Interviewer: The target is a DUF4843 domain-containing protein from Bacteria candidate phyla: MKKFMALMLLVIMFMACDYAKESLEYKPDIEVVFMNPIGWYTSPFDTAVVAVIEEIKFVATNSVDCYLREVTWEYVDANYDTFYVGAPLALFAKIEGRVNPEEVDTTTIENLALPLQPARDHLGGDNAAARAYLHFVAESEYDPEQTDTCTAWFGIYLLD

The starting minibinder is: KKGLSLKEFHKMAKKFDGGWAEDLEDIFELLDELEGEDLDEEDEEEIQRKMNKISAKKYEKKKKK

Backbone model:
Amino acid sequence: MKKFMALMLLVIMFMACDYAKESLEYKPDIEVVFMNPIGWYTSPFDTAVVAVIEEIKFVATNSVDCYLREVTWEYVDANYDTFYVGAPLALFAKIEGRVNPEEVDTTTIENLALPLQPARDHLGGDNAAARAYLHFVAESEYDPEQTDTCTAWFGIYLLD
Amino acid sequence: KKGLSLKEFHKMAKKFDGGWAEDLEDIFELLDELEGEDLDEEDEEEIQRKMNKISAKKYEKKKKK
Repeated sequence: MKKFMALMLLVIMFMACDYAKESLEYKPDIEVVFMNPIGWYTSPFDTAVVAVIEEIKFVATNSVDCYLREVTWEYVDANYDTFYVGAPLALFAKIEGRVNPEEVDTTTIENLALPLQPARDHLGGDNAAARAYLHFVAESEYDPEQTDTCTAWFGIYLLD
Repeated sequence: KKGLSLKEFHKMAKKFDGGWAEDLEDIFELLDELEGEDLDEEDEEEIQRKMNKISAKKYEKKKKK
């Protein structure tokens, strides 16, 4: 009798703890799954202002709906020296949370422009390759203070 | 055109990246094995996902030094 009542009280306490956990899972989890193009040529005499990334595809890896809010980027040479940091660019796209693991919605950002002149100014000779590291920030639909950042990279090559 | 496909990127990265190629050696070996084959969208997405994760980890290590 006393052991049964104690066991029931313990079970009730575990159920209350599980119930309280439900309210804490608002953090998004995003990933870049595709980019086209994934790199770009330039040259010292090229006058093109920007490389254009025609599409970048994202997925949510958990059930949290979120909004892409910002991208930032840095250009890094082959020695991993950062030589350019871009101003943040605002984004406005929704990423649907994954409810069914077999059904994945993608979100696409189109025509992201990256400046070429910083690469032309820095690269030359044996130092002819750079990476643009793109950092994307998403905010939870349910709690804007909960965020996730994912990173992709884009190659920039100087051809003489 | 000036944008690089995955195959063109592979060729350019091998040509110009020097020591960078060591960071992505496993991915470049995979791309070499797939040379001449048509990749469907799912295959390319998997490769790009792996490339992004490797590159981001290497960048984070170097940045913290």

All structures and binding outcomes here are predicted by computation, not measured.

What happens with binder glutamate 45 to aspartate and lysine 58 to isoleucine?

Designer: That variant ranks worse than the start, which stays the reference. Asp45 still touches target Phe34, and Ile58 target Tyr80. Elsewhere, binder Glu44 leaves Phe34 and binder Ser55 loses its hydrogen bond to target Trp153, so the cost may be indirect.

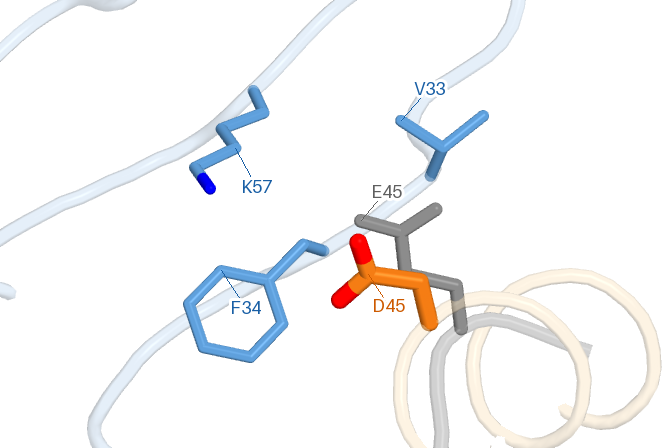
Glutamate 45 to aspartate beside target Phe34 and Lys57, with the old side chain gray, the new orange and target residues blue. Only one of the repeated predictions is pictured each time, with dashes for its possible hydrogen bonds; the text goes by what most predictions agree on, which may be fewer bonds.

Interviewer: And glutamate 41 to histidine with glutamate 45 to aspartate?

Designer: It is inferior by the score. In the reference, Glu41 forms a salt bridge with target Lys57 and Glu45 lies against target Phe34. Losing that charge pair could matter, but the variant cannot be placed reliably, so its contacts are unknown.

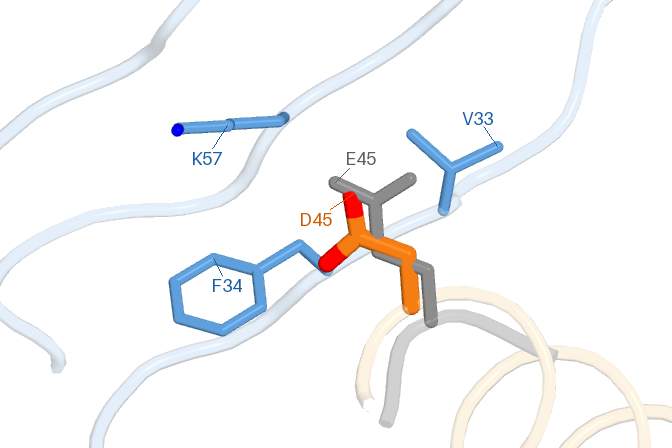
Glutamate 45 to aspartate near target Val33, Phe34 and Lys57.

Interviewer: What about methionine 51 to glutamine and lysine 65 to arginine?

Designer: The ranking is about the same, and the reference stands. Glutamine, similar in length to methionine, still rests on target Trp153. Neither side chain at position 65 engages the target steadily.

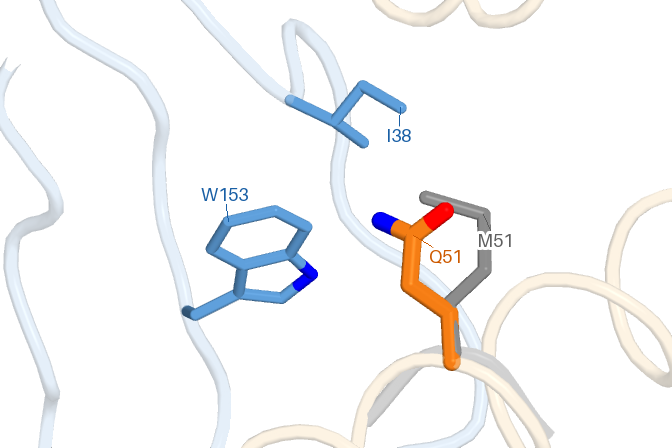
Methionine 51 to glutamine beside target Ile38 and Trp153.

Interviewer: Tryptophan 20 to glutamine, with arginine 49 to tyrosine?

Designer: This ranks roughly level and is not kept. Trp20 fills a target patch that includes Ala78, Tyr80, Ala129 and Arg131, while Gln20 reaches only Ala78. Tyr49 touches target Glu31 without arginine's salt bridge. A new bridge from binder Glu45 to target Lys57 may offset these losses.

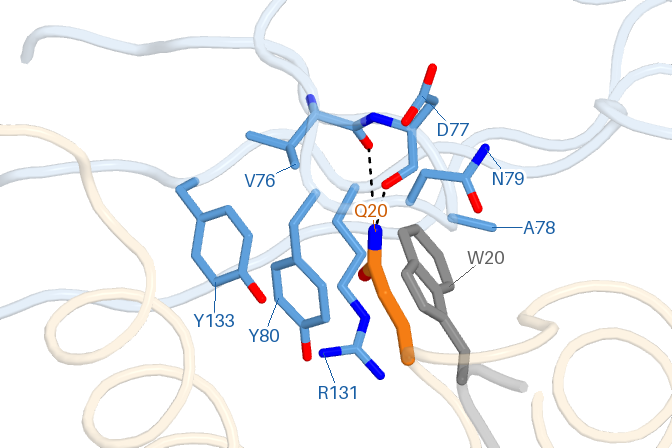
Tryptophan 20 to glutamine among target Ala78, Tyr80 and Arg131.

Interviewer: Suppose arginine 49 to tyrosine comes with glutamate 44 to valine.

Designer: Then the design ranks worse. Tyr49 trades the salt bridge to target Glu31 for a hydrogen bond and reaches target Val33, while Val44 stays on target Phe34. Valine suits helices poorly, which might matter here, but the contacts give no clear cause.

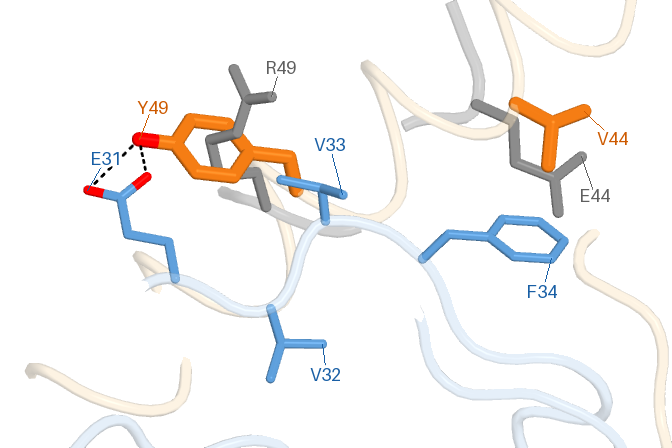
Arginine 49 to tyrosine and glutamate 44 to valine along target Glu31 to Phe34.

Interviewer: How do lysine 58 to histidine and tyrosine 59 to asparagine fare?

Designer: They rank about even, leaving the reference unchanged. His58 lets go of target Tyr80. Tyr59 hydrogen-bonds to target Glu74 and covers target Val76, Tyr133 and His135, whereas Asn59 only grazes Tyr133. The contacts do not explain why this costs so little.

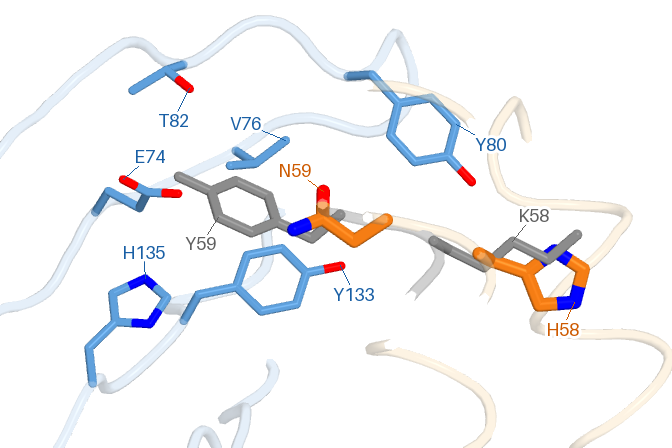
Tyrosine 59 to asparagine and lysine 58 to histidine near target Glu74, Tyr80 and Tyr133.

Interviewer: Aspartate 23 to histidine and glutamate 44 to glycine?

Designer: That ranks far worse, with no dependable placement on the target. In the reference, Asp23 hydrogen-bonds to target Tyr80 and Glu44 leans on target Phe34. Histidine may disrupt the bond and glycine may loosen the third helix, but their effects cannot be separated.

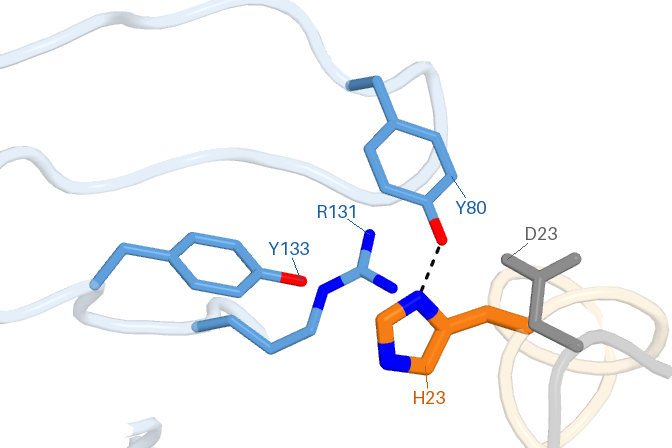
Aspartate 23 to histidine beside target Tyr80, Arg131 and Tyr133.

Interviewer: What of lysine 2 to glycine and glutamine 48 to aspartate?

Designer: By the score, the pair is inferior. Gly2 keeps the backbone hydrogen bond to target Tyr41 but has no side chain to lay on target Trp40. Asp48 preserves glutamine's contacts with target Phe34 and Met35. Binder Leu4 and Leu6 lose their hold on target Ile38, suggesting a looser N-terminal segment.

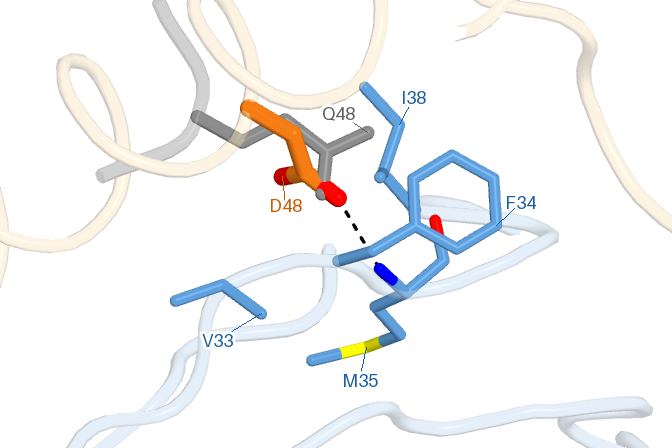
Glutamine 48 to aspartate beside target Phe34 and Met35.

Interviewer: And lysine 1 to phenylalanine with leucine 4 to arginine?

Designer: It ranks worse, and its binding position is uncertain. Lys1 only brushes target Tyr41, but Leu4 pairs with the backbone of target Ile38 and Gly39 and nestles against target Trp40, Tyr41 and Tyr157. A charged arginine plausibly fits that hydrophobic spot poorly.

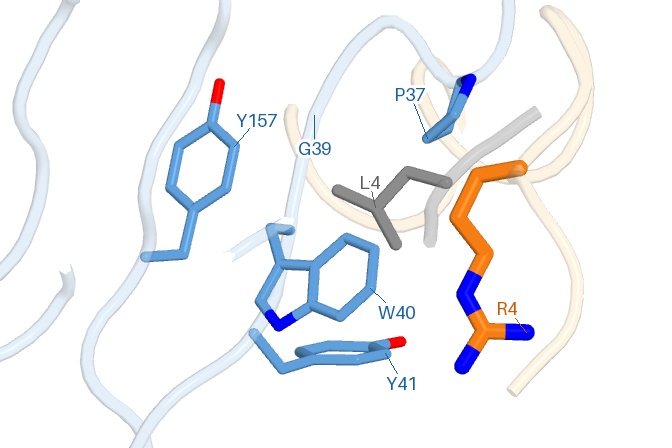
Leucine 4 to arginine, laid onto the reference's pose, near target Trp40, Tyr41 and Tyr157.

Interviewer: Tryptophan 20 to phenylalanine and glutamate 45 to methionine?

Designer: This variant ranks better and becomes the reference. The smaller Phe20 ring reaches the same target residues as tryptophan. Met45 keeps target Phe34 and adds target Val33, a nonpolar surface that probably suits methionine more than a carboxylate. Either substitution could be responsible.

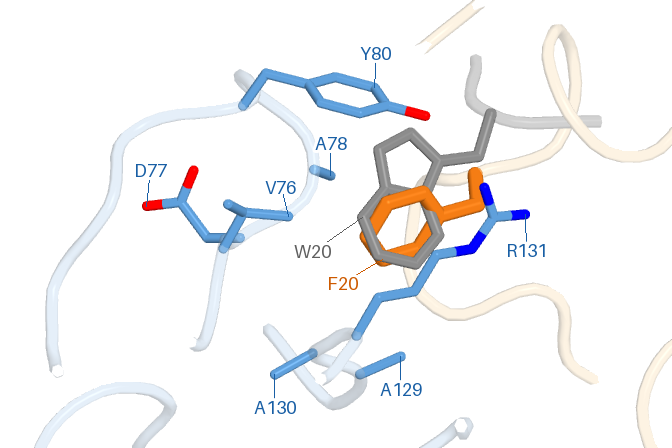
Tryptophan 20 to phenylalanine among target Ala78, Tyr80, Ala129 and Arg131.

Interviewer: What about phenylalanine 9 to tyrosine and methionine 12 to leucine?

Designer: The result is superior by the score, so both carry forward. Tyr9 retains the ring's contacts with target Ile38, Trp153 and Tyr157. Met12 touches only Tyr157 in the reference, while Leu12 also reaches target Leu159. Binder Leu24 regains Trp153 too, so the pair may fit this hydrophobic face more snugly.

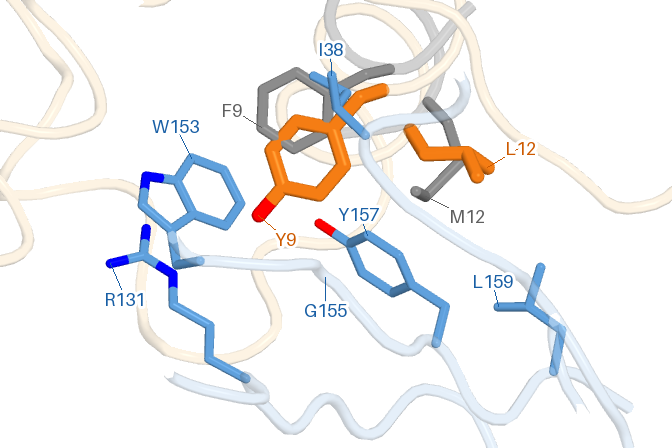
Phenylalanine 9 to tyrosine and methionine 12 to leucine near target Trp153, Tyr157 and Leu159.

Interviewer: Phenylalanine 16 to tyrosine, with methionine 51 to glutamine?

Designer: That ranks worse than the new reference. The ring at 16 shifts from target Asn127 to target Tyr157 and Leu159. Gln51 stays against target Trp153 but loses Met51's backbone hydrogen bond to it. Glutamine's earlier neutral showing points toward Tyr16, though the background differs.

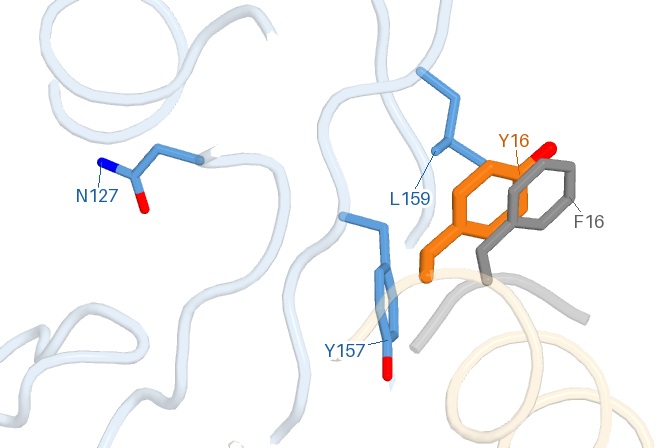
Phenylalanine 16 to tyrosine near target Asn127, Tyr157 and Leu159.

Interviewer: How about aspartate 23 to glutamate and lysine 58 to leucine?

Designer: They are inferior by the score. Glu23 keeps the hydrogen bond to target Tyr80 and the salt bridge to target Arg131, and Leu58 still meets Tyr80. The cost may lie at target Trp153, which loses its contact with binder Leu24 and its hydrogen bond to binder Met51.

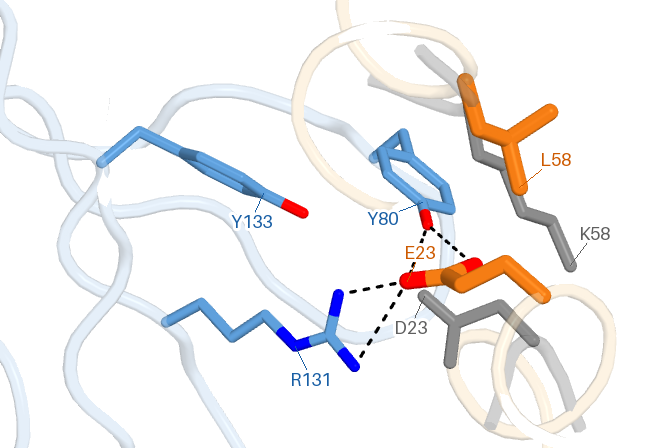
Aspartate 23 to glutamate and lysine 58 to leucine around target Tyr80 and Arg131.

Interviewer: Glycine 18 to aspartate and alanine 56 to asparagine?

Designer: Together they rank better and give the next reference. Gly18 hardly reaches the target, whereas Asp18 lies against target Tyr157 and hydrogen-bonds to it. Asn56 keeps alanine's contact with target Thr151 and adds a hydrogen bond to its backbone. These bonds may outweigh the salt bridge lost between binder Lys53 and target Glu31.

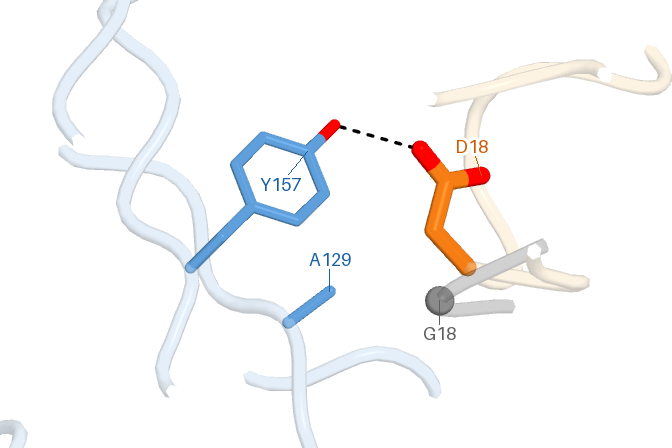
Glycine 18 to aspartate beside target Ala129 and Tyr157.

Interviewer: And lysine 2 to valine with tyrosine 59 to glycine?

Designer: This ranks far worse. Val2 still holds target Trp40 and Tyr41 but cannot form lysine's salt bridge to target Asp46. Gly59 abandons target Glu74, Tyr133 and His135, and binder Lys63 loses its bridge to Glu74. Since asparagine at 59 appears tolerated, the missing charge or a glycine-weakened helix may matter more than the ring.

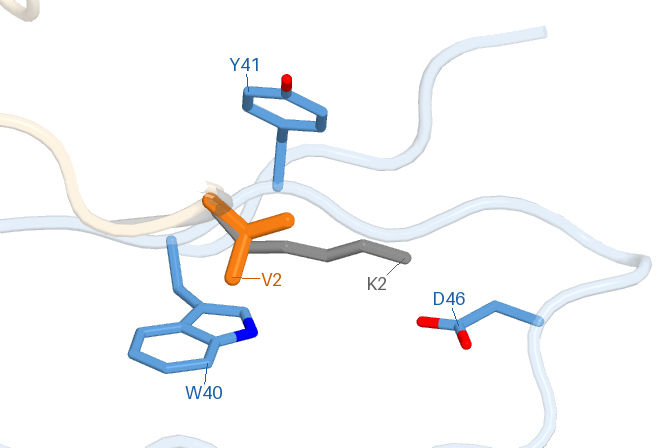
Lysine 2 to valine near target Trp40, Tyr41 and Asp46.

Interviewer: What do serine 5 to glutamate and glutamate 22 to lysine do?

Designer: They rank worse. Ser5 skims target Ile38, Glu5 skims target Asn36 as well, and position 22 has no lasting contact either way. The effect seems indirect: binder Glu44 and Met45 leave target Phe34, and binder Asp18 no longer lies against target Tyr157.

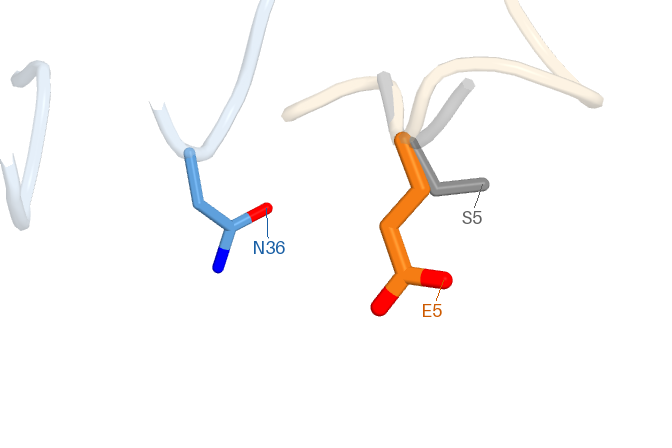
Serine 5 to glutamate near target Asn36.

Interviewer: Which design is best overall?

Designer: The one carrying Tyr9, Leu12, Asp18, Phe20, Met45 and Asn56. It ranks far better than the start, with a confidently predicted interface: KKGLSLKEYHKLAKKFDDGFAEDLEDIFELLDELEGEDLDEEDEMEIQRKMNKISNKKYEKKKKK

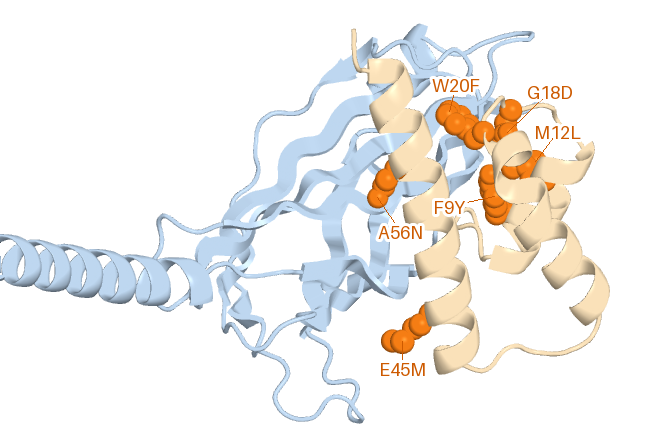
The final complex, with the target pale blue, the binder pale orange and side chains that differ from the start as orange spheres.

Interviewer: What does this target want from a binder?

Designer: The predictions favor hydrophobic and aromatic side chains across its strands: binder Leu4 at target Trp40, Tyr9 and Leu12 around target Tyr157, Phe20 by target Ala78 and Arg131, and Met45 on target Val33 and Phe34. They also favor short hydrogen-bonding side chains at binder positions 18 and 56, and keeping binder Lys2 and Glu41 opposite target Asp46 and Lys57.

They disfavor glycine at binder helix positions 44 and 59, arginine at 4, aspartate at 45, and replacing binder Asp23. Because the substitutions all come in pairs, each single-position preference remains an inference.